Shaping an antibody against Thermus PilW

A site made of short strands and the loops around them poses a mixed chemical problem. Hydrophobic side chains lie beside charged ones and bare backbone, so a binder must cover the greasy surface without burying polar groups that have no partner. Here that site belongs to the competence protein PilW from Thermus, and the binder is an antibody Fv.

The target sequence: MAEKGLRLSGTLLGPVSVAILESKEGYLVVPAGSPIPGTEAVVRQVEEGSVTLALKEETLNLSLVQAGGGQ

The starting heavy and light chains: VH: QVQLVQSGAEVKKPGASVKVSCKASGYTFTYSYMHWVRQAPGQGLEWMGYILPGTGYTNYHQNFKDRVTMTRDTSISTAYMELSRLRSDDTAVYYCARLKLWFKKENGTDPWGQGTTVTVSS VL: DIVMSQSPSSLSASVGDRVTITCKSSQSFRYSRRPDILFAWYQQKPGKSPKLLIYWASKRASGVPDRFSGSGSGTDFTLTISSLQPEDFATYYCQQKLSQVTFGQGTKLEIK

Folding the sequences together gives this model.
Amino acid sequence: MAEKGLRLSGTLLGPVSVAILESKEGYLVVPAGSPIPGTEAVVRQVEEGSVTLALKEETLNLSLVQAGGGQ
Amino acid sequence: QVQLVQSGAEVKKPGASVKVSCKASGYTFTYSYMHWVRQAPGQGLEWMGYILPGTGYTNYHQNFKDRVTMTRDTSISTAYMELSRLRSDDTAVYYCARLKLWFKKENGTDPWGQGTTVTVSS
Amino acid sequence: DIVMSQSPSSLSASVGDRVTITCKSSQSFRYSRRPDILFAWYQQKPGKSPKLLIYWASKRASGVPDRFSGSGSGTDFTLTISSLQPEDFATYYCQQKLSQVTFGQGTKLEIK
């Protein structure tokens, strides 16, 4: 999953939680429980400043990092 | 060149169903959500739901979830929206649209189909 | 449900006028770093499909003239047309995309 270059750009917590993910191709707004377009990963859980992804049999945690994204 | 081309106008009676198609070209069909939005005469835009063609995952607005079915055929890059138990207030133009979050590589375009007029009358 | 409250619902203006349309989201964004990514503005002319004008709250879509600008963050956003042209008379919609998509009710901009 990390090989795909996905990074957490933001989270929105409320009645419906969403993750804002960043890749080389741009930004994706993905709700909790939704598959990530173009990948086999699913957003499992969204918390303040972090997200849990499920990929096949693995779990990956992403945390909100420094703005400005020198990747 | 991204294009979304929809099926032609439909006239239906109350209680019937309608299935509108949306053929996509010019991008990777399976990598973007396909949204359906309708607009009744003289009214605003009403979001109905989306499908992610690569997986078949759907998310429907609560107002439609018991009457709408969104599907796709990835072999011909075509999305479908079927609305059942039609009522006269379902008379509208139905649009497919790629309302996806913008990718950094793509300039800000957000393609919409030409619209499909569905008229429901007794 | 998220509500996008758009104001005004309609207005009449003359060519050359400056016009401002506002949009408020009922959804709080205090926990998001980039809430601007969620917002867009669309233009729709009679009998035509909507056309994207502004995305990420403030970026102009391809081919959109400089007289169109967007601003705002959090829950309050504005669309400004600095000098109206004849082709700008249309209906304008704000949009917020989260797990679901919500449009504002629209602002009809008419020739005075």
């Amino acid at each position: 999953m990390a090989e795909k270059g996905l990074r957490l750009s933001g989270t929105l917590l409320g009645p419906v939680s969403v993750a804002i993910l960043e890749s080389k191709e741009g930004y994706l707004v993905v709700p909790a429980g939704s598959p990530i377009p173009g990948t086999e990963a699913v957003v499992r859980q969204v918390e303040e400043g972090s997200v849990t992804l499920a990929l096949k049999e693995e779990t990956l945690n992403l945390s909100l990092v420094q703005a400005g994204g020198g990747q | 060149q991204v294009q979304l081309v929809q099926s032609g106008a439909e006239v239906k009676k109350p209680g019937a169903s309608v299935k509108v198609s949306c053929k996509a070209s010019g991008y990777t069909f399976t990598y973007s959500y396909m949204h359906w939005v309708r607009q009744a005469p003289g009214q605003g835009l009403e979001w109905m739901g989306y499908i992610l063609p690569g997986t078949g995952y759907t998310n429907y607005h609560q107002n439609f979830k018991d009457r709408v079915t969104m599907t796709r055929d990835t072999s011909i890059s075509t999305a479908y929206m079927e609305l059942s138990r039609l009522r006269s207030d379902d008379t509208a133009v139905y649009y497919c649209a790629r309302l996806k979050l913008w990718f950094k590589k793509e300039n800000g375009t957000d393609p919409w189909g030409q619209g499909t007029t569905v008229t429901v009358s007794s | 449900d998220i509500v996008m409250s758009q104001s005004p619902s309609s207005l009449s203006a003359s060519v050359g006028d400056r016009v401002t349309i506002t949009c408020k989201s009922s959804q709080s964004f205090r926990y998001s770093r980039r809430p601007d990514i969620l917002f867009a503005w669309y233009q729709q002319k009679p009998g035509k499909s909507p056309k994207l004008l502004i995305y990420w709250a403030s970026k102009r879509a391809s081919g959109v003239p400089d007289r169109f600008s967007g601003s705002g963050s959090g829950t309050d956003f504005t669309l400004t047309i600095s000098s109206l042209q004849p082709e700008d008379f249309a209906t304008y919609y704000c949009q917020q995309k989260l797990s679901q998509v919500t449009f504002g009710q629209g602002t009809k901009l008419e020739i005075k």

Every structure and outcome below comes from a computational model, and none from an assay. Residues are numbered sequentially along each chain, not by an antibody convention. Each design is built on, and compared with, the best so far, called the incumbent.

What does Y to F at heavy-chain position 31, in CDR-H1, do? The prediction is essentially unchanged, so the starting design remains the incumbent. Either ring rests against target G38, which suggests that the tyrosine hydroxyl adds little.

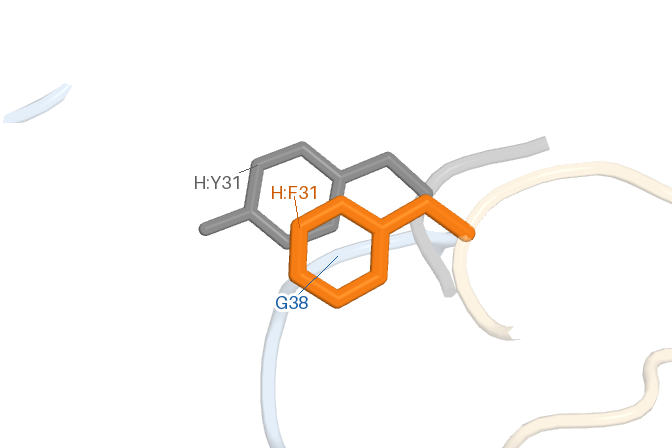
Y to F at heavy-chain position 31 beside target G38, with the old side chain gray, the new one orange and the target blue. Dashes in these pictures mark polar contacts in a single prediction; the text goes by what most predictions agree on, which may be fewer bonds.

How does F to L at heavy-chain position 103, in CDR-H3, fare? It comes out level and is not kept. Phenylalanine touches target E25, G26 and L28, whereas leucine finds no lasting partner, and heavy-chain K104 loses its backbone hydrogen bond to target E25. The ring's contacts seem to bring little net benefit.

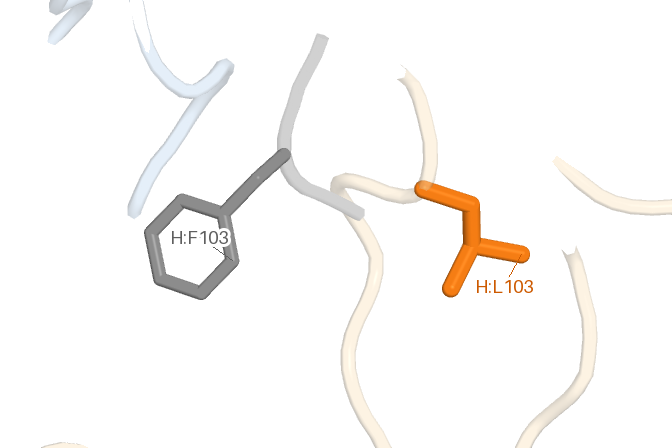
F to L at heavy-chain position 103, with the old binder laid onto the new pose and no target residue near enough to draw.

What if heavy-chain CDR-H3 takes both L to F at position 101 and K to Y at position 104? Predicted binding holds steady, and the incumbent stays. Position 101 keeps target L28 but leaves Y27 and V29, while position 104 gives up a salt bridge to target E22 and the backbone bond to E25. Heavy-chain W102 gains contact with target L6 and S23, so gains may offset losses, though the two substitutions cannot be judged separately.

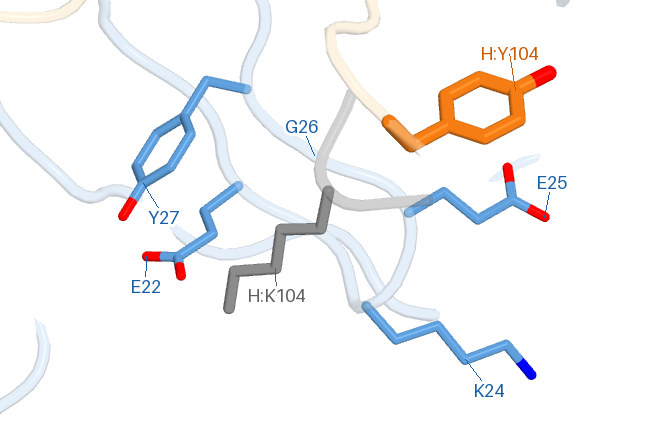
K to Y at heavy-chain position 104, near target E22 and K24 through Y27.

What follows from Y to Q at heavy-chain position 57, in CDR-H2? This is expected to hurt, and it is dropped. Tyrosine lies against target S34 and P35, and flat aromatic rings often pair well with proline. Glutamine may forfeit that fit, but the modelled pose is too uncertain to say where it goes.

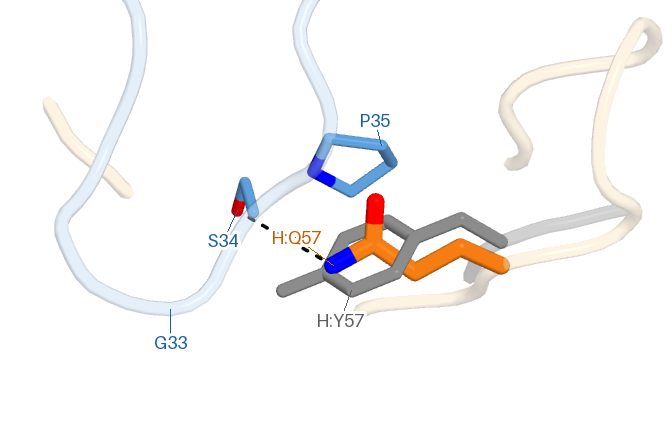
Y to Q at heavy-chain position 57, with target G33, S34 and P35.

Does R to H at light-chain position 34, in CDR-L1, shift the prediction? Not appreciably, so arginine stays. Its hydrogen bond to target Y27 gives way to one from histidine to target S9, with the ring touching both residues. Some heavy-chain CDR-H3 contacts also lapse, and the exchange looks roughly even.

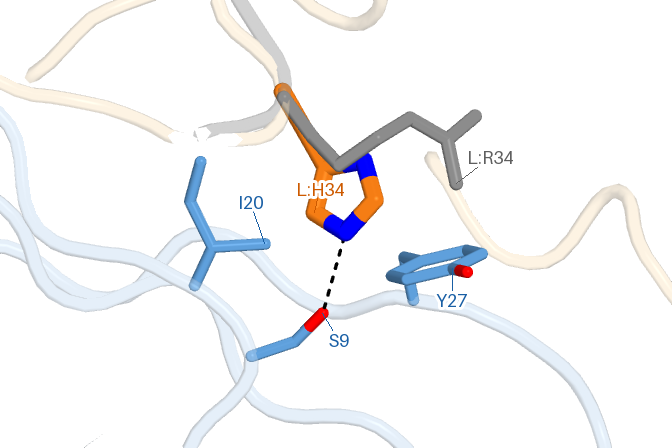
R to H at light-chain position 34, among target S9, I20 and Y27.

And W to F at light-chain position 56, in CDR-L2? The design ties in the prediction and is set aside. Both rings meet target Y27, so the smaller aromatic appears sufficient for that contact.

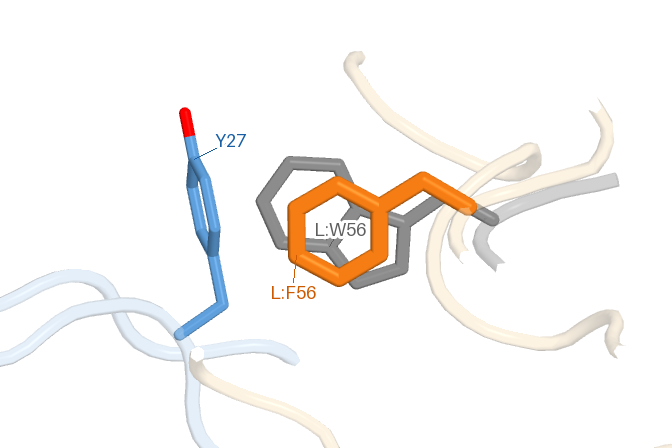
W to F at light-chain position 56, next to target Y27.

Where does L to E at heavy-chain position 101 land? It comes out ahead in the prediction and becomes the incumbent. Leucine sits against target Y27, L28 and V29, while glutamate only grazes Y27. The contacts do not explain the gain, though a bulky hydrophobic residue may suit this part of the loop poorly.

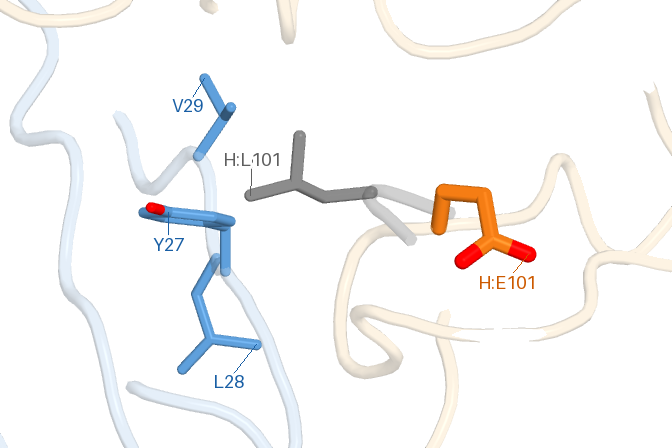
L to E at heavy-chain position 101, with target Y27, L28 and V29.

With that glutamate in place, what does R to N at light-chain position 33 bring? Predicted binding is much the same, and the substitution is not retained. Arginine leans on target S9, which the shorter asparagine scarcely reaches, and heavy-chain W102 picks up target Y27. The long, charged side chain seems dispensable.

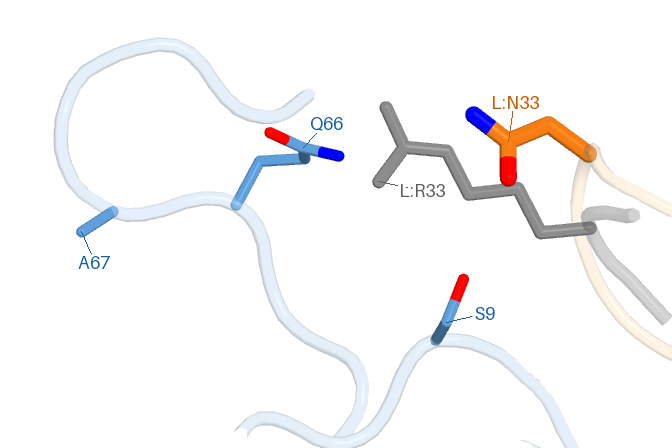
R to N at light-chain position 33, near target S9, Q66 and A67.

How about Y to Q at heavy-chain position 31 together with K to N at heavy-chain position 104? The pair is expected neither to help nor to hurt, leaving the incumbent in place. Glutamine still touches target G38, and asparagine preserves the backbone hydrogen bond to target E25. A bond between backbones needs no particular side chain, which may explain the tolerance at 104.

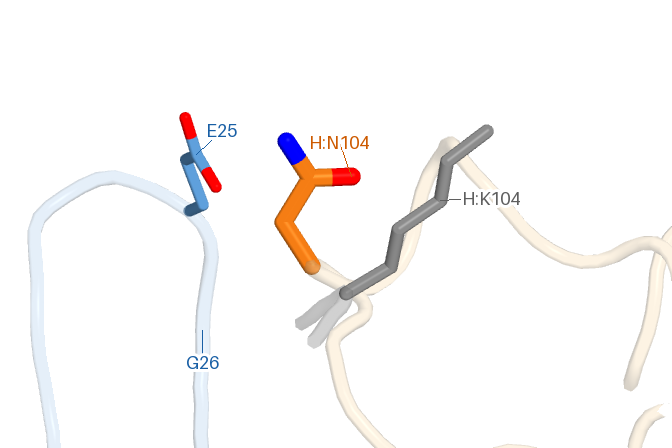
K to N at heavy-chain position 104, beside target E25 and G26.

What happens with T to Y at heavy-chain position 55, in CDR-H2? It is predicted to boost binding and is carried forward. Threonine reaches only target P35. Tyrosine spans P35 and P37 and hydrogen bonds to the target backbone at I36, G38 and T39. A ring tipped with a hydroxyl can serve both the prolines and the polar backbone of this loop. That apparently outweighs the loss of the heavy-chain Y33 bond to target S34 and the heavy-chain L52 contact with target P35.

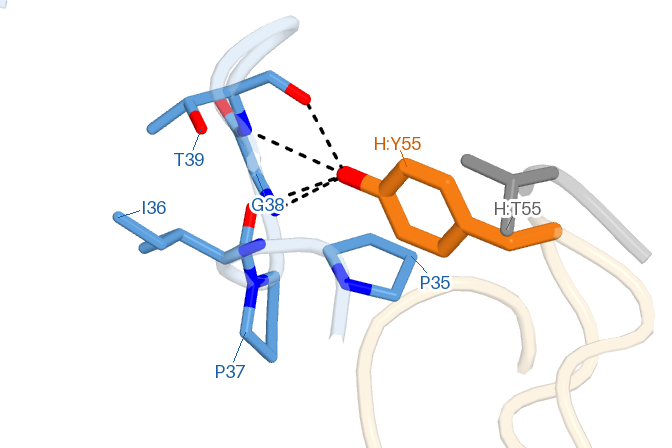
T to Y at heavy-chain position 55, with target P35 through T39.

Does F to A at heavy-chain position 103 make a difference? The prediction hardly moves, and the incumbent stands. By now phenylalanine only brushes target E25 and G26, and alanine is similarly loose against these and Y27. There is probably little direct contact to lose.

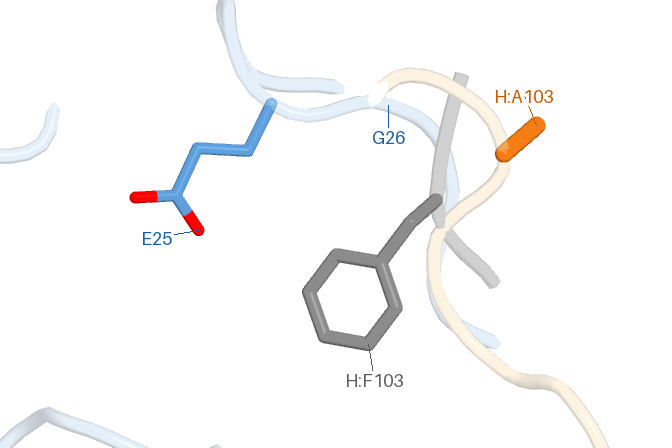
F to A at heavy-chain position 103, near target E25 and G26.

What of E to A at heavy-chain position 101? It draws level in the prediction and is not adopted. Glutamate's faint touch on target Y27 is replaced by alanine against target P37, and heavy-chain F103 gains a backbone bond to target Y27. The negative charge is therefore unlikely to be why glutamate outranks leucine.

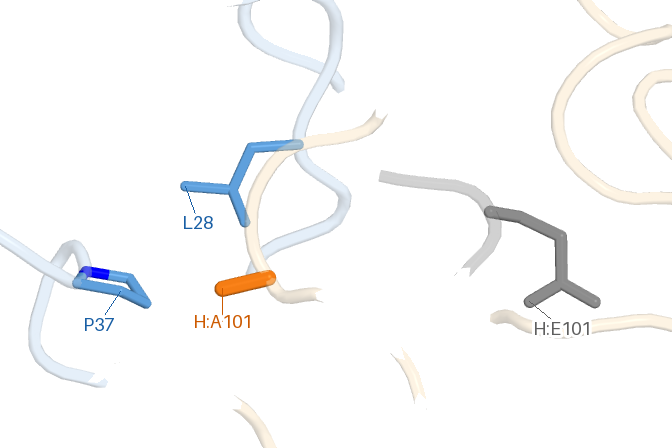
E to A at heavy-chain position 101, with target L28 and P37 and the old binder laid onto the new pose.

How does Y to L at heavy-chain position 55 compare? It comes out far behind in the prediction, so tyrosine stays. Leucine keeps target P35 but loses P37 and the backbone bonds to I36, G38 and T39. Together with the threonine result, this suggests that touching P35 is not enough, and that the loop rewards tyrosine's reach and polar tip.

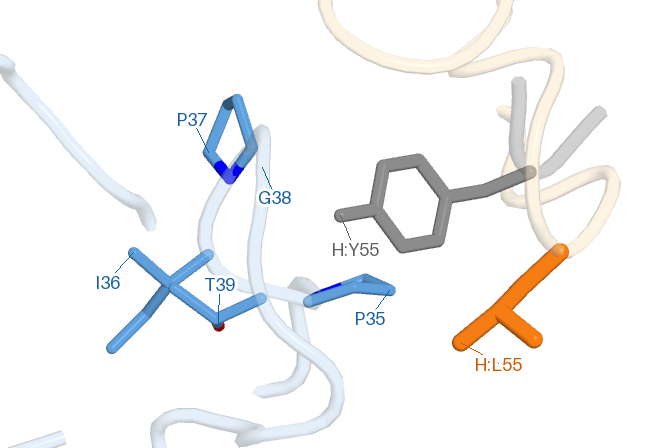
Y to L at heavy-chain position 55, with target P35 through T39.

What if light-chain CDR-L1 takes Y to F at position 31 and D to N at position 36? No real change in binding is predicted, and neither is kept. Phenylalanine holds tyrosine's contact with target E48 and adds G49, L64 and a backbone bond to T11, while position 36 has no stable contact in either form. Light-chain R33 also comes near target R7, where repulsion between like charges may cancel any gain.

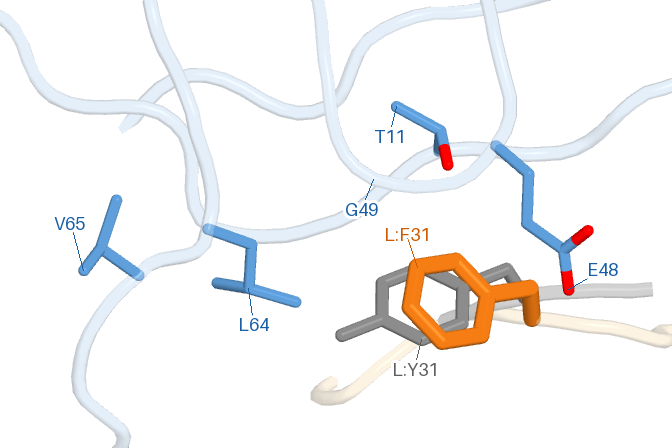
Y to F at light-chain position 31, among target T11, E48, G49, L64 and V65.

Does F to Y at light-chain position 29 matter? The design is on a par with the incumbent in the prediction and does not replace it. Both rings cover target L12, and the added hydroxyl seems to find nothing useful to do.

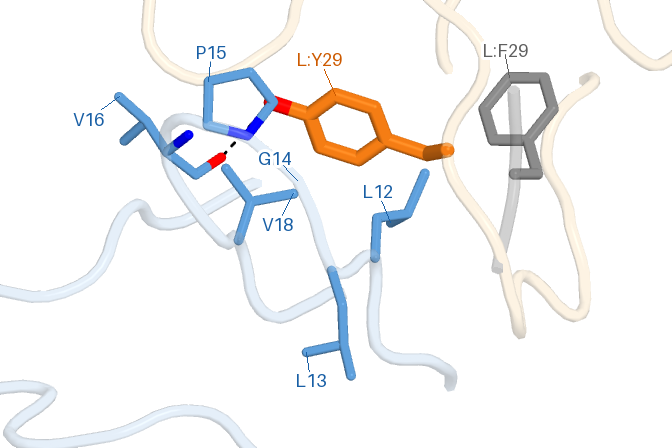
F to Y at light-chain position 29, with target L12 through V16 and V18.

What comes of combining E to A at heavy-chain position 101 with F to A at heavy-chain position 103? The pair is expected to help, and this design becomes the incumbent. Where the old residues only skim the target, A101 meets target P37 and A103 forms backbone hydrogen bonds with target E25 and Y27. Between them, heavy-chain W102 gains target L21 and E22 and a hydrogen bond to the P37 backbone, although heavy-chain Y33 leaves target P37 and light-chain S99 leaves target P31. Each substitution alone is neutral on the same incumbent, so the benefit belongs to the combination. Two small neighbours plausibly let the tryptophan and the loop backbone settle closer.

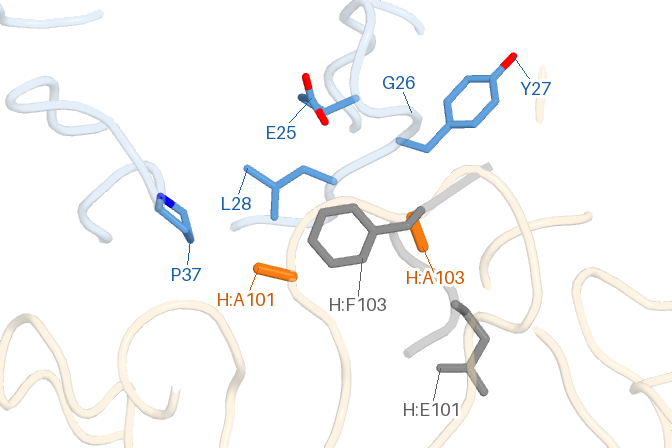
E to A at heavy-chain position 101 and F to A at 103, with target E25 through L28 and P37.

What does I to M at light-chain position 37, in CDR-L1, change? Predicted binding stays about where it is, and isoleucine remains. Both side chains lie against target I20 and Y27, so either hydrophobic shape seems to serve. Elsewhere, gained and lost contacts appear to balance.

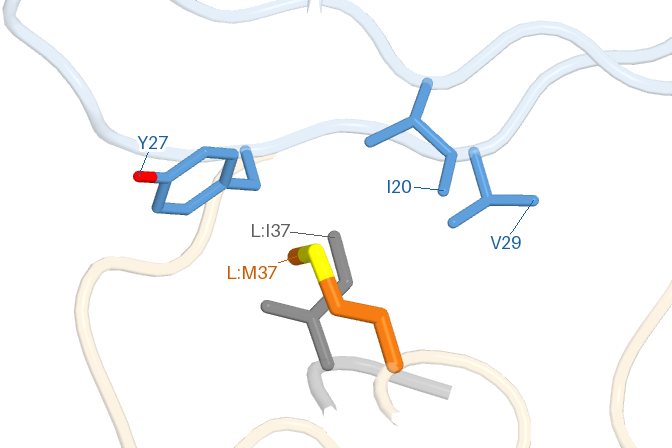
I to M at light-chain position 37, near target I20, Y27 and V29.

The best design overall carries three heavy-chain substitutions relative to the start: T to Y at position 55, L to A at position 101 and F to A at position 103. It comes out far ahead of the start in the prediction, with a confidently modelled interface.

Its sequences: VH: QVQLVQSGAEVKKPGASVKVSCKASGYTFTYSYMHWVRQAPGQGLEWMGYILPGYGYTNYHQNFKDRVTMTRDTSISTAYMELSRLRSDDTAVYYCARLKAWAKKENGTDPWGQGTTVTVSS VL: DIVMSQSPSSLSASVGDRVTITCKSSQSFRYSRRPDILFAWYQQKPGKSPKLLIYWASKRASGVPDRFSGSGSGTDFTLTISSLQPEDFATYYCQQKLSQVTFGQGTKLEIK

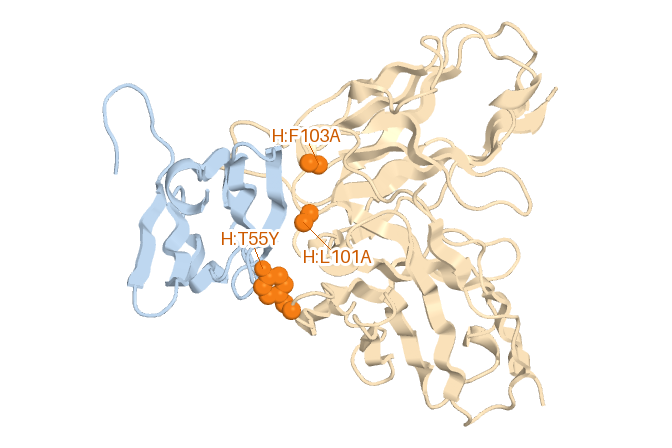
The whole final complex, with the target pale blue, the binder pale orange and the side chains that differ from the start as orange spheres.

So what does this target want from a binder? At the target loop from S34 to T39, the predictions favor tyrosine at heavy-chain positions 55 and 57, with rings against the prolines and Y55 bonding to the backbone. In heavy-chain CDR-H3 they favor small residues at both 101 and 103, flanking a W102 that lies across target L6, much of L21 to L28, and I36 and P37.

The light chain supplies aromatic and aliphatic cover, with F29 and L98 on target L12, I37 and L38 on target I20, and W56 on target Y27. The conservative substitutions tried on that chain make little predicted difference, and heavy-chain positions 31 and 104 also look tolerant. The predictions argue against leucine or threonine at heavy-chain 55, glutamine at heavy-chain 57, and bulky hydrophobic neighbours around heavy-chain W102.